The target is a putative pterin-4-alpha-carbinolamine dehydratase from Microbacteriaceae.

Target sequence: MTSTLDSGATSDALEGTAFTHEGDALVAHFDTKDFAGAMRLLNAVADSAESLNHHPDVELGYGRLDLRLTSHEAGGVTDLDLELARHVQAAARELGYA

Starting nanobody, numbered sequentially along the chain: QVQLVESGGGSAQPGGSLRLSCAVSGSIDDLSVPGWFRQAPGKQRELVARILTVLGTANYADSVKGRFTISRDNGWNTVYLQSNSLKPEDSAVYYCNVLATERGRPRLYNYWGQGTQVTVSS

All structures and binding effects described here are computed, and none has been measured.

The first step puts tyrosine in place of the binder's Arg50, in CDR2, and is predicted to diminish binding sharply. Arginine hydrogen-bonds to the backbone of the target's Leu52, whereas the tyrosine variant cannot be placed reliably on the target. A rigid ring probably cannot stand in for the long, flexible donor. The starting design is kept.

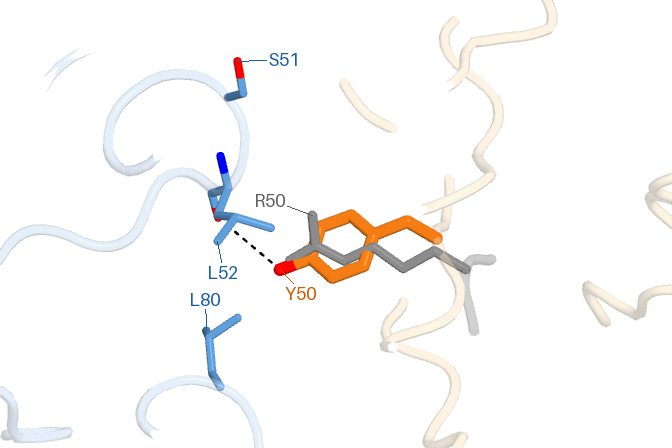
Tyrosine in place of Arg50 near the target's Ser51, Leu52 and Leu80, with the old side chain gray, the new one orange and target residues blue. Only one of the repeated predictions is pictured each time, with dashes for its possible hydrogen bonds; the text goes by what most predictions agree on, which may be fewer bonds.

Glutamate in place of the binder's Leu52, also in CDR2, is predicted to diminish binding greatly. Leucine rests against the target's Asp79, Leu80 and Glu83, and with glutamate no dependable pose emerges. The mutation removes a hydrophobic side chain and would set a negative charge beside acidic residues.

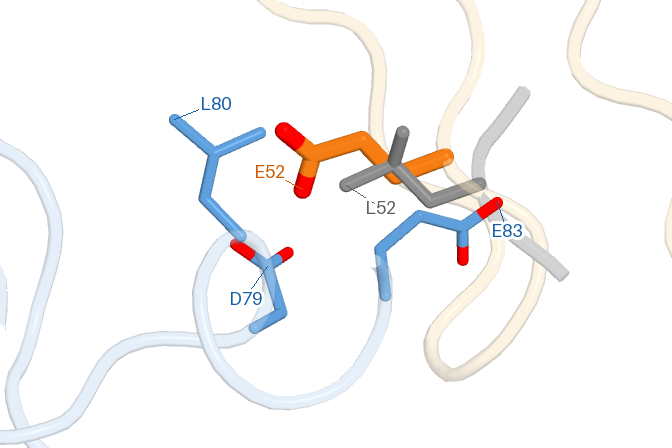
Glutamate in place of the binder's Leu52, with the target's Asp79, Leu80 and Glu83.

Leucine in place of Val54 in CDR2, together with alanine in place of Pro106 in CDR3, is predicted to diminish binding severely. Valine lies against the target's Leu82 and Arg86, and proline against its Ala44, Ala91 and Leu95. The variant's pose is uncertain, and either change in shape could be responsible.

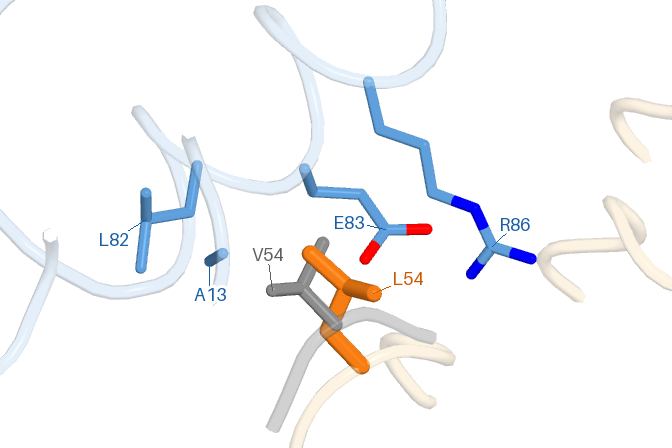
Leucine in place of Val54, with the target's Ala13, Leu82, Glu83 and Arg86.

The next step puts glycine in place of the binder's Leu52 and tyrosine in place of Arg107 in CDR3. Predicted binding diminishes steeply, and no reliable complex is obtained. Glycine has no side chain to cover the target's Leu80, and tyrosine cannot make arginine's salt bridge to the target's Asp47. This step does not separate those losses.

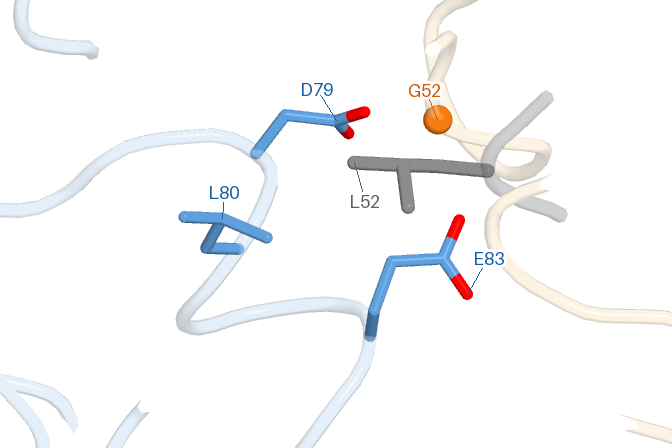
Glycine in place of the binder's Leu52, with the target's Asp79, Leu80 and Glu83.

Phenylalanine in place of Val33 in CDR1, with valine in place of Leu108 in CDR3, is predicted to diminish binding heavily. Val33 only grazes the target's Glu83 and His87, while Leu108 sits against its Ser48 and His87. The variant has no trustworthy pose, so crowding by the ring and lost reach at 108 both remain possible causes.

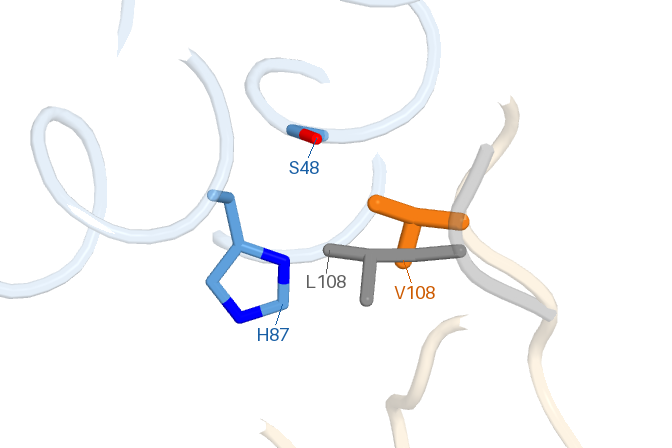
Valine in place of Leu108, with the target's Ser48 and His87.

Histidine in place of Asn110, in CDR3, is predicted to boost binding. Asparagine hardly reaches the target's Ser51, whereas histidine lies against it and hydrogen-bonds to its backbone. The imidazole ring appears to supply both a contact surface and a well-placed polar group. This variant becomes the best design so far.

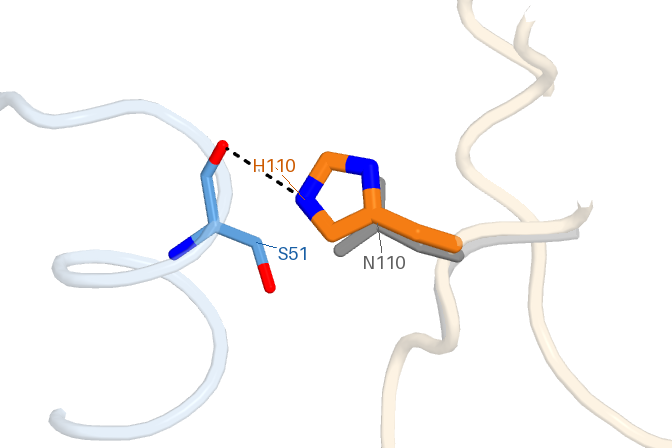
Histidine in place of Asn110, with the target's Ser51.

On that design, asparagine in place of Thr53 in CDR2 and serine in place of Leu99 in CDR3 are predicted to diminish binding. Threonine hydrogen-bonds to the target's Glu83 and Arg86 through both side chain and backbone, but asparagine keeps only the backbone bond to Glu83. Serine gives up leucine's packing on the target's Ser51 and Leu52. Contacts gained by the binder's Arg50, Val54 and Leu55 apparently do not compensate, and both mutations are dropped.

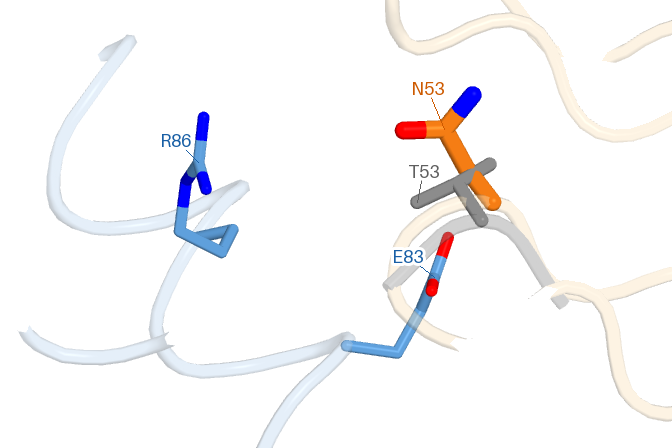
Asparagine in place of Thr53, with the target's Glu83 and Arg86.

With tyrosine in place of Val54, binding is predicted to diminish sharply. The ring reaches the target's Ala13 and still meets Arg86, but valine's packing on Leu82 and backbone hydrogen bond to Glu83 are gone. The binder's neighbouring Leu55 also leaves the target's Leu82, suggesting that the bulk unseats this stretch of CDR2.

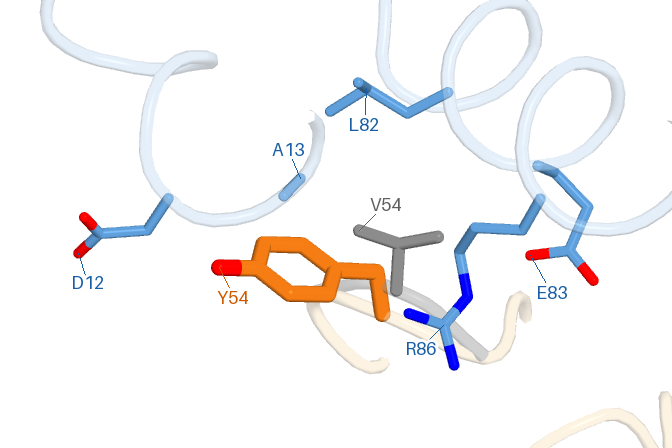
Tyrosine in place of Val54, with the target's Asp12, Ala13, Leu82, Glu83 and Arg86.

Glutamate in place of Asp30, in CDR1, leaves predicted binding essentially unchanged. The backbone hydrogen bond from this position to the target's Arg86 gives way to a marginal contact, so that bond seems to contribute little. The best design so far retains aspartate.

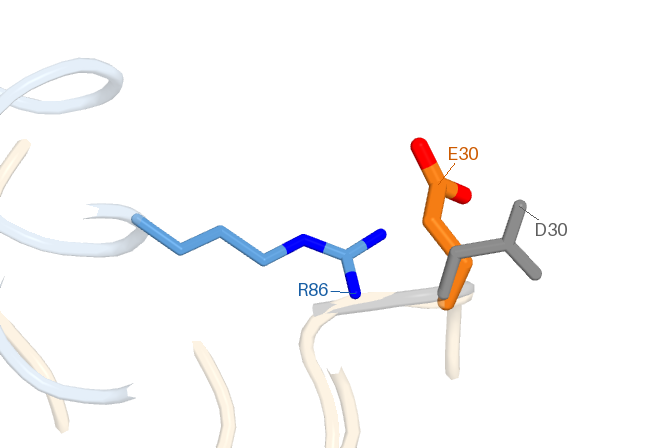
Glutamate in place of Asp30, with the target's Arg86.

Threonine in place of Val54 is predicted to diminish binding. It preserves valine's contacts and adds a side-chain hydrogen bond to the target's Glu83, although the binder's Thr53 stops packing on that residue. Since threonine and valine are similar in shape, the likely cost is a hydroxyl where a methyl group better suits the target's Leu82.

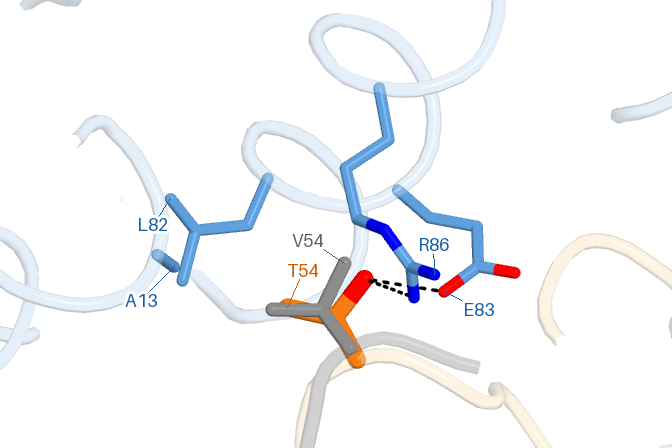
Threonine in place of Val54, with the target's Ala13, Leu82, Glu83 and Arg86.

Phenylalanine in place of the binder's Leu52 is predicted to diminish binding greatly. It lies against the target's Asp79, Leu80 and Glu83 just as leucine does, so the contacts do not explain the loss. Hydrophobicity alone appears insufficient, and leucine's size and shape may matter.

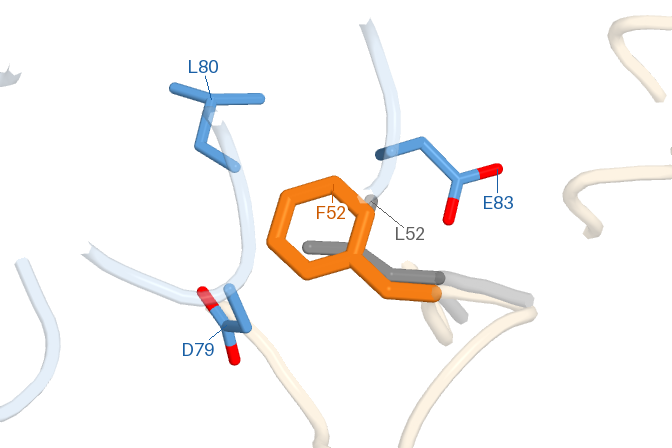
Phenylalanine in place of the binder's Leu52, with the target's Asp79, Leu80 and Glu83.

Aspartate in place of His110 is predicted to diminish binding. It hydrogen-bonds to the target's Ser51, but lacks histidine's packing there and its bond to the backbone. The binder's Arg107 gains contact with the target's Ala44, while Pro106 loses contact with Glu94. Like the original asparagine, aspartate may be too small to cover Ser51, and histidine stays.

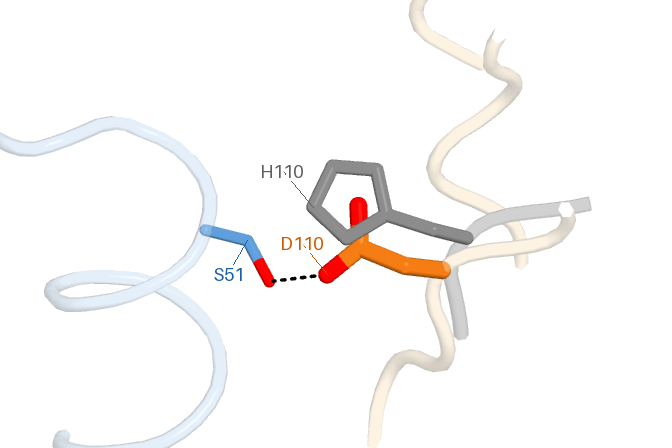
Aspartate in place of His110, with the target's Ser51.

Serine in place of Thr53, combined with tyrosine in place of Arg107, is predicted to boost binding. Serine keeps the backbone hydrogen bonds to the target's Glu83 and Arg86 and the side-chain bond to Glu83, but loses the side-chain bond to Arg86. Packing on Glu83 passes to the binder's Val54. Tyrosine trades the salt bridge for a broader contact across the target's Ala44 and Asp47, and the binder's Leu108 gains a backbone bond to Asp47. Asp30 and His110 lose their hydrogen bonds to the target.

Neither mutation can be credited alone, and both enter the best design so far. That tyrosine is accommodated here points to glycine at 52 as the likelier problem in the earlier pairing.

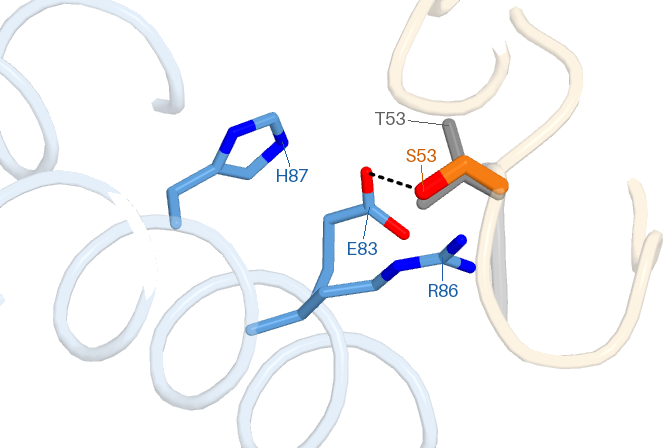
Serine in place of Thr53, with the target's Glu83, Arg86 and His87.

Arginine in place of the binder's Leu52 and tryptophan in place of Asn59, both in CDR2, are predicted to diminish binding severely. Leucine fits against the target's Asp79, Leu80 and Glu83, while Asn59 only brushes Asp79 and Leu80. The variant yields no reliable pose. Arginine might seem to complement the acidic residues, but in this pairing it gives no sign of replacing leucine's packing.

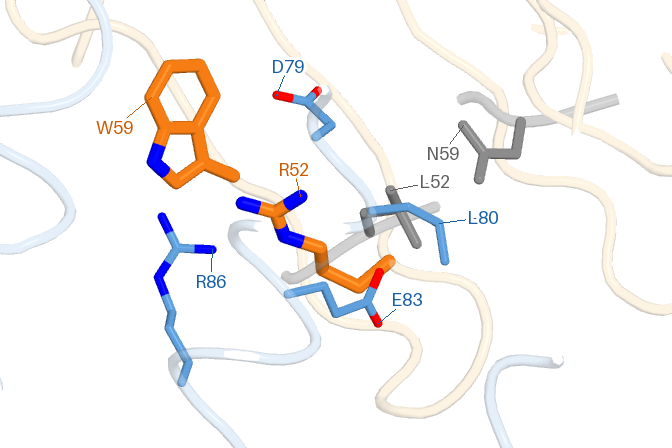
Arginine in place of the binder's Leu52 and tryptophan in place of Asn59, with the target's Asp79, Leu80, Glu83 and Arg86.

Serine in place of Arg105, in CDR3, is predicted to boost binding. Neither side chain does more than skim the target's Glu94, so local contacts do not explain the gain. Elsewhere, the binder's Leu31 gains a backbone hydrogen bond to the target's His87 and Pro106 meets Ala44, while Ser53 loses its backbone bond to Arg86. Removing a long, little-used side chain may let the loops settle differently. Ser105 joins the best design so far.

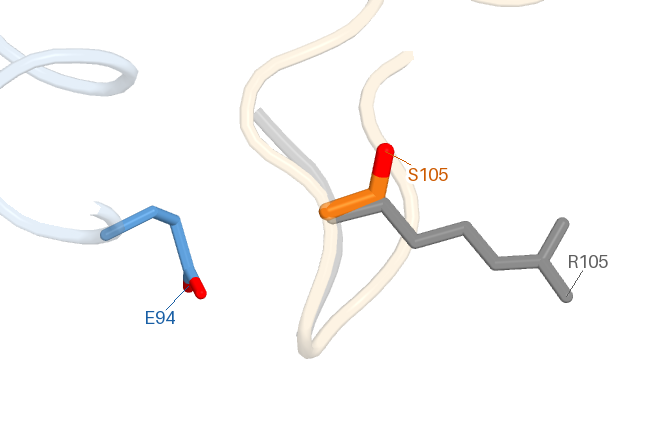
Serine in place of Arg105, with the target's Glu94.

With asparagine in place of the binder's Leu52 and tyrosine in place of Ser53, predicted binding diminishes steeply. Asparagine retains only a faint contact with the target's Glu83, and tyrosine makes no lasting contact where serine hydrogen-bonded to that residue. The binder shifts, and Val54 loses its hold on the target's Leu82 and Glu83, suggesting that these adjacent CDR2 residues work as a unit.

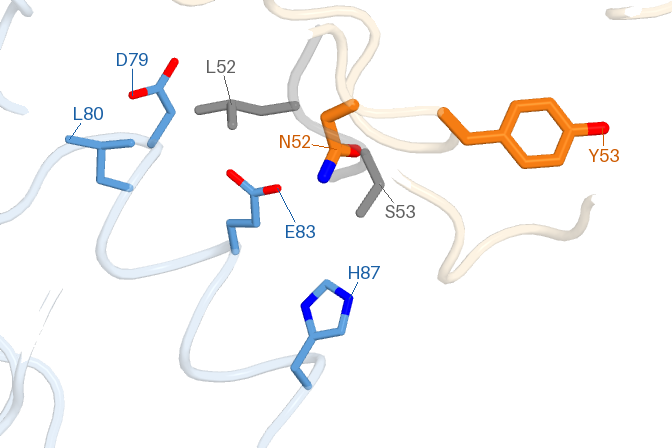
Asparagine in place of the binder's Leu52 and tyrosine in place of Ser53, with the target's Asp79, Leu80, Glu83 and His87.

Asparagine in place of the binder's Leu52, on its own, is predicted to diminish binding sharply. No dependable pose remains, so this mutation is damaging even without tyrosine at 53. Asparagine is close to leucine in size, but its polar amide is probably a poor partner for the target's Leu80.

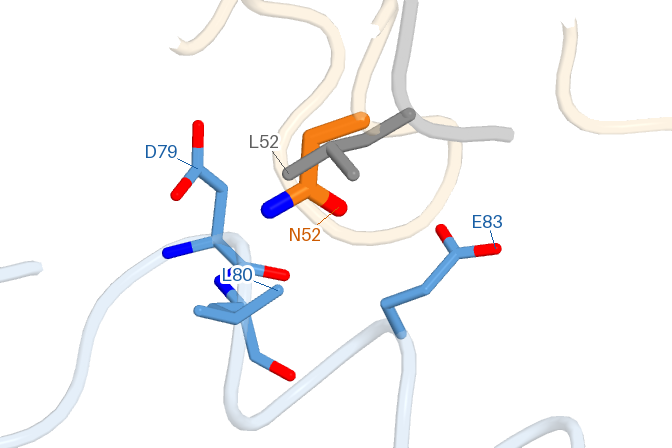
Asparagine in place of the binder's Leu52, overlaid on the earlier design's pose, with the target's Asp79, Leu80 and Glu83.

Leucine in place of Val54, with arginine back in place of Ser105, is predicted to diminish binding greatly. Leucine still meets the target's Leu82 and Arg86 and reaches Ala13, but loses the backbone hydrogen bond to Glu83. The binder's Leu55 leaves Leu82 and Pro106 leaves Ala44, although Asp30 and Ser53 regain bonds to Arg86. Arg105 again only skims the target's Glu94. Because it was present in an earlier best design, leucine is the likelier main cause, disturbing CDR2 much as tyrosine did.

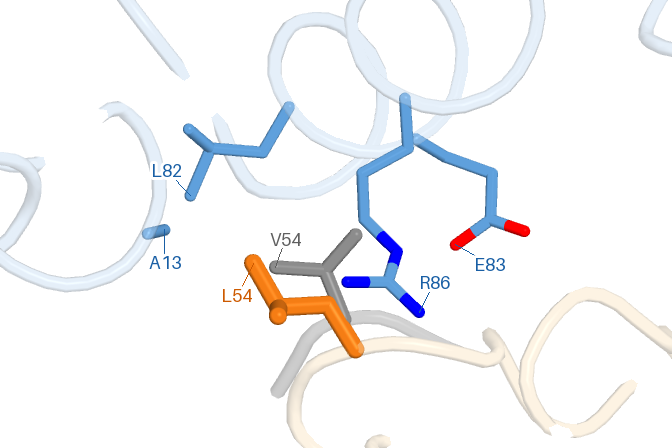
Leucine in place of Val54, with the target's Ala13, Leu82, Glu83 and Arg86.

Lysine in place of the binder's Leu52, with phenylalanine in place of Val54, is predicted to diminish binding heavily. The variant cannot be positioned with confidence. It replaces the side chains that fit against the target's Leu80 and Leu82, and earlier steps suggest that either mutation could be harmful.

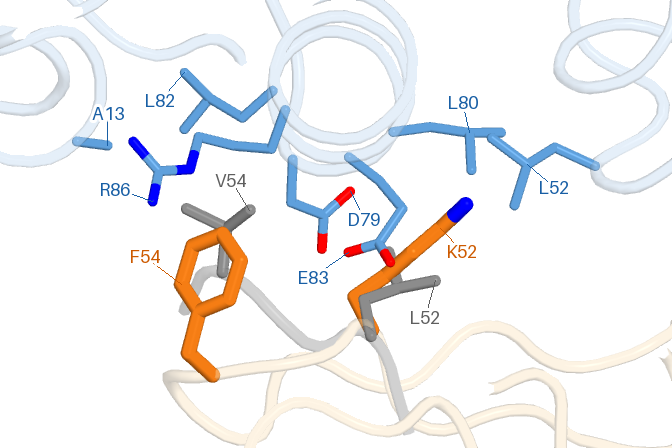
Phenylalanine in place of Val54 and lysine in place of the binder's Leu52, overlaid on the earlier design's pose, with the target's Ala13, Leu52, Asp79, Leu80, Leu82, Glu83 and Arg86.

The best design overall carries Ser53, Ser105, Tyr107 and His110. Its interface is modelled with confidence, and it is predicted to bind far better than the starting design.

Final sequence: QVQLVESGGGSAQPGGSLRLSCAVSGSIDDLSVPGWFRQAPGKQRELVARILSVLGTANYADSVKGRFTISRDNGWNTVYLQSNSLKPEDSAVYYCNVLATERGSPYLYHYWGQGTQVTVSS

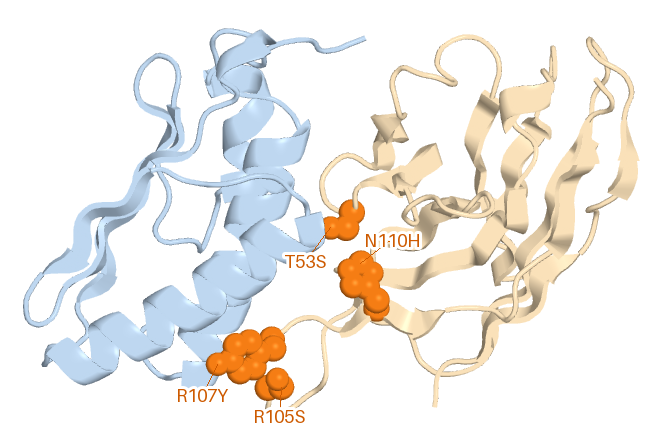
The final complex, with the target pale blue, the binder pale orange and side chains that differ from the start as orange spheres.

Against this target, the predictions favor a closely fitted CDR2 on the helix running from the target's Asp79 to His87. The binder needs leucine at 52, against Leu80, and a small, branched, nonpolar valine at 54, against Leu82. Between them, a small hydroxyl side chain at 53 hydrogen-bonds to Glu83. The binder's Leu55 adds packing on the target's Leu5 and Leu82, Thr57 bonds to Asp79, and Arg50 reaches the backbone of the target's Leu52. From CDR1, Leu31 and Val33 rest on the target's Arg86 and Glu83.

In CDR3, the favored design relies largely on packing: Leu99 on the target's Ser51 and Leu52, Pro106 on Ala44, Ala91 and Leu95, Tyr107 on Ala44 and Asp47, and Leu108 on Ser48 and His87. These positions were changed only in pairs, so their individual needs are less certain. Serine is preferred to arginine at 105, and histidine to asparagine or aspartate at 110, although neither is a prominent contact in the final model.

The predictions argue against charged, polar or aromatic replacements at the binder's position 52, larger or polar side chains at 54, and tyrosine at 50. Despite the target's acidic residues, they favor preserving the close nonpolar fit over giving it up for an extra charge or hydrogen bond.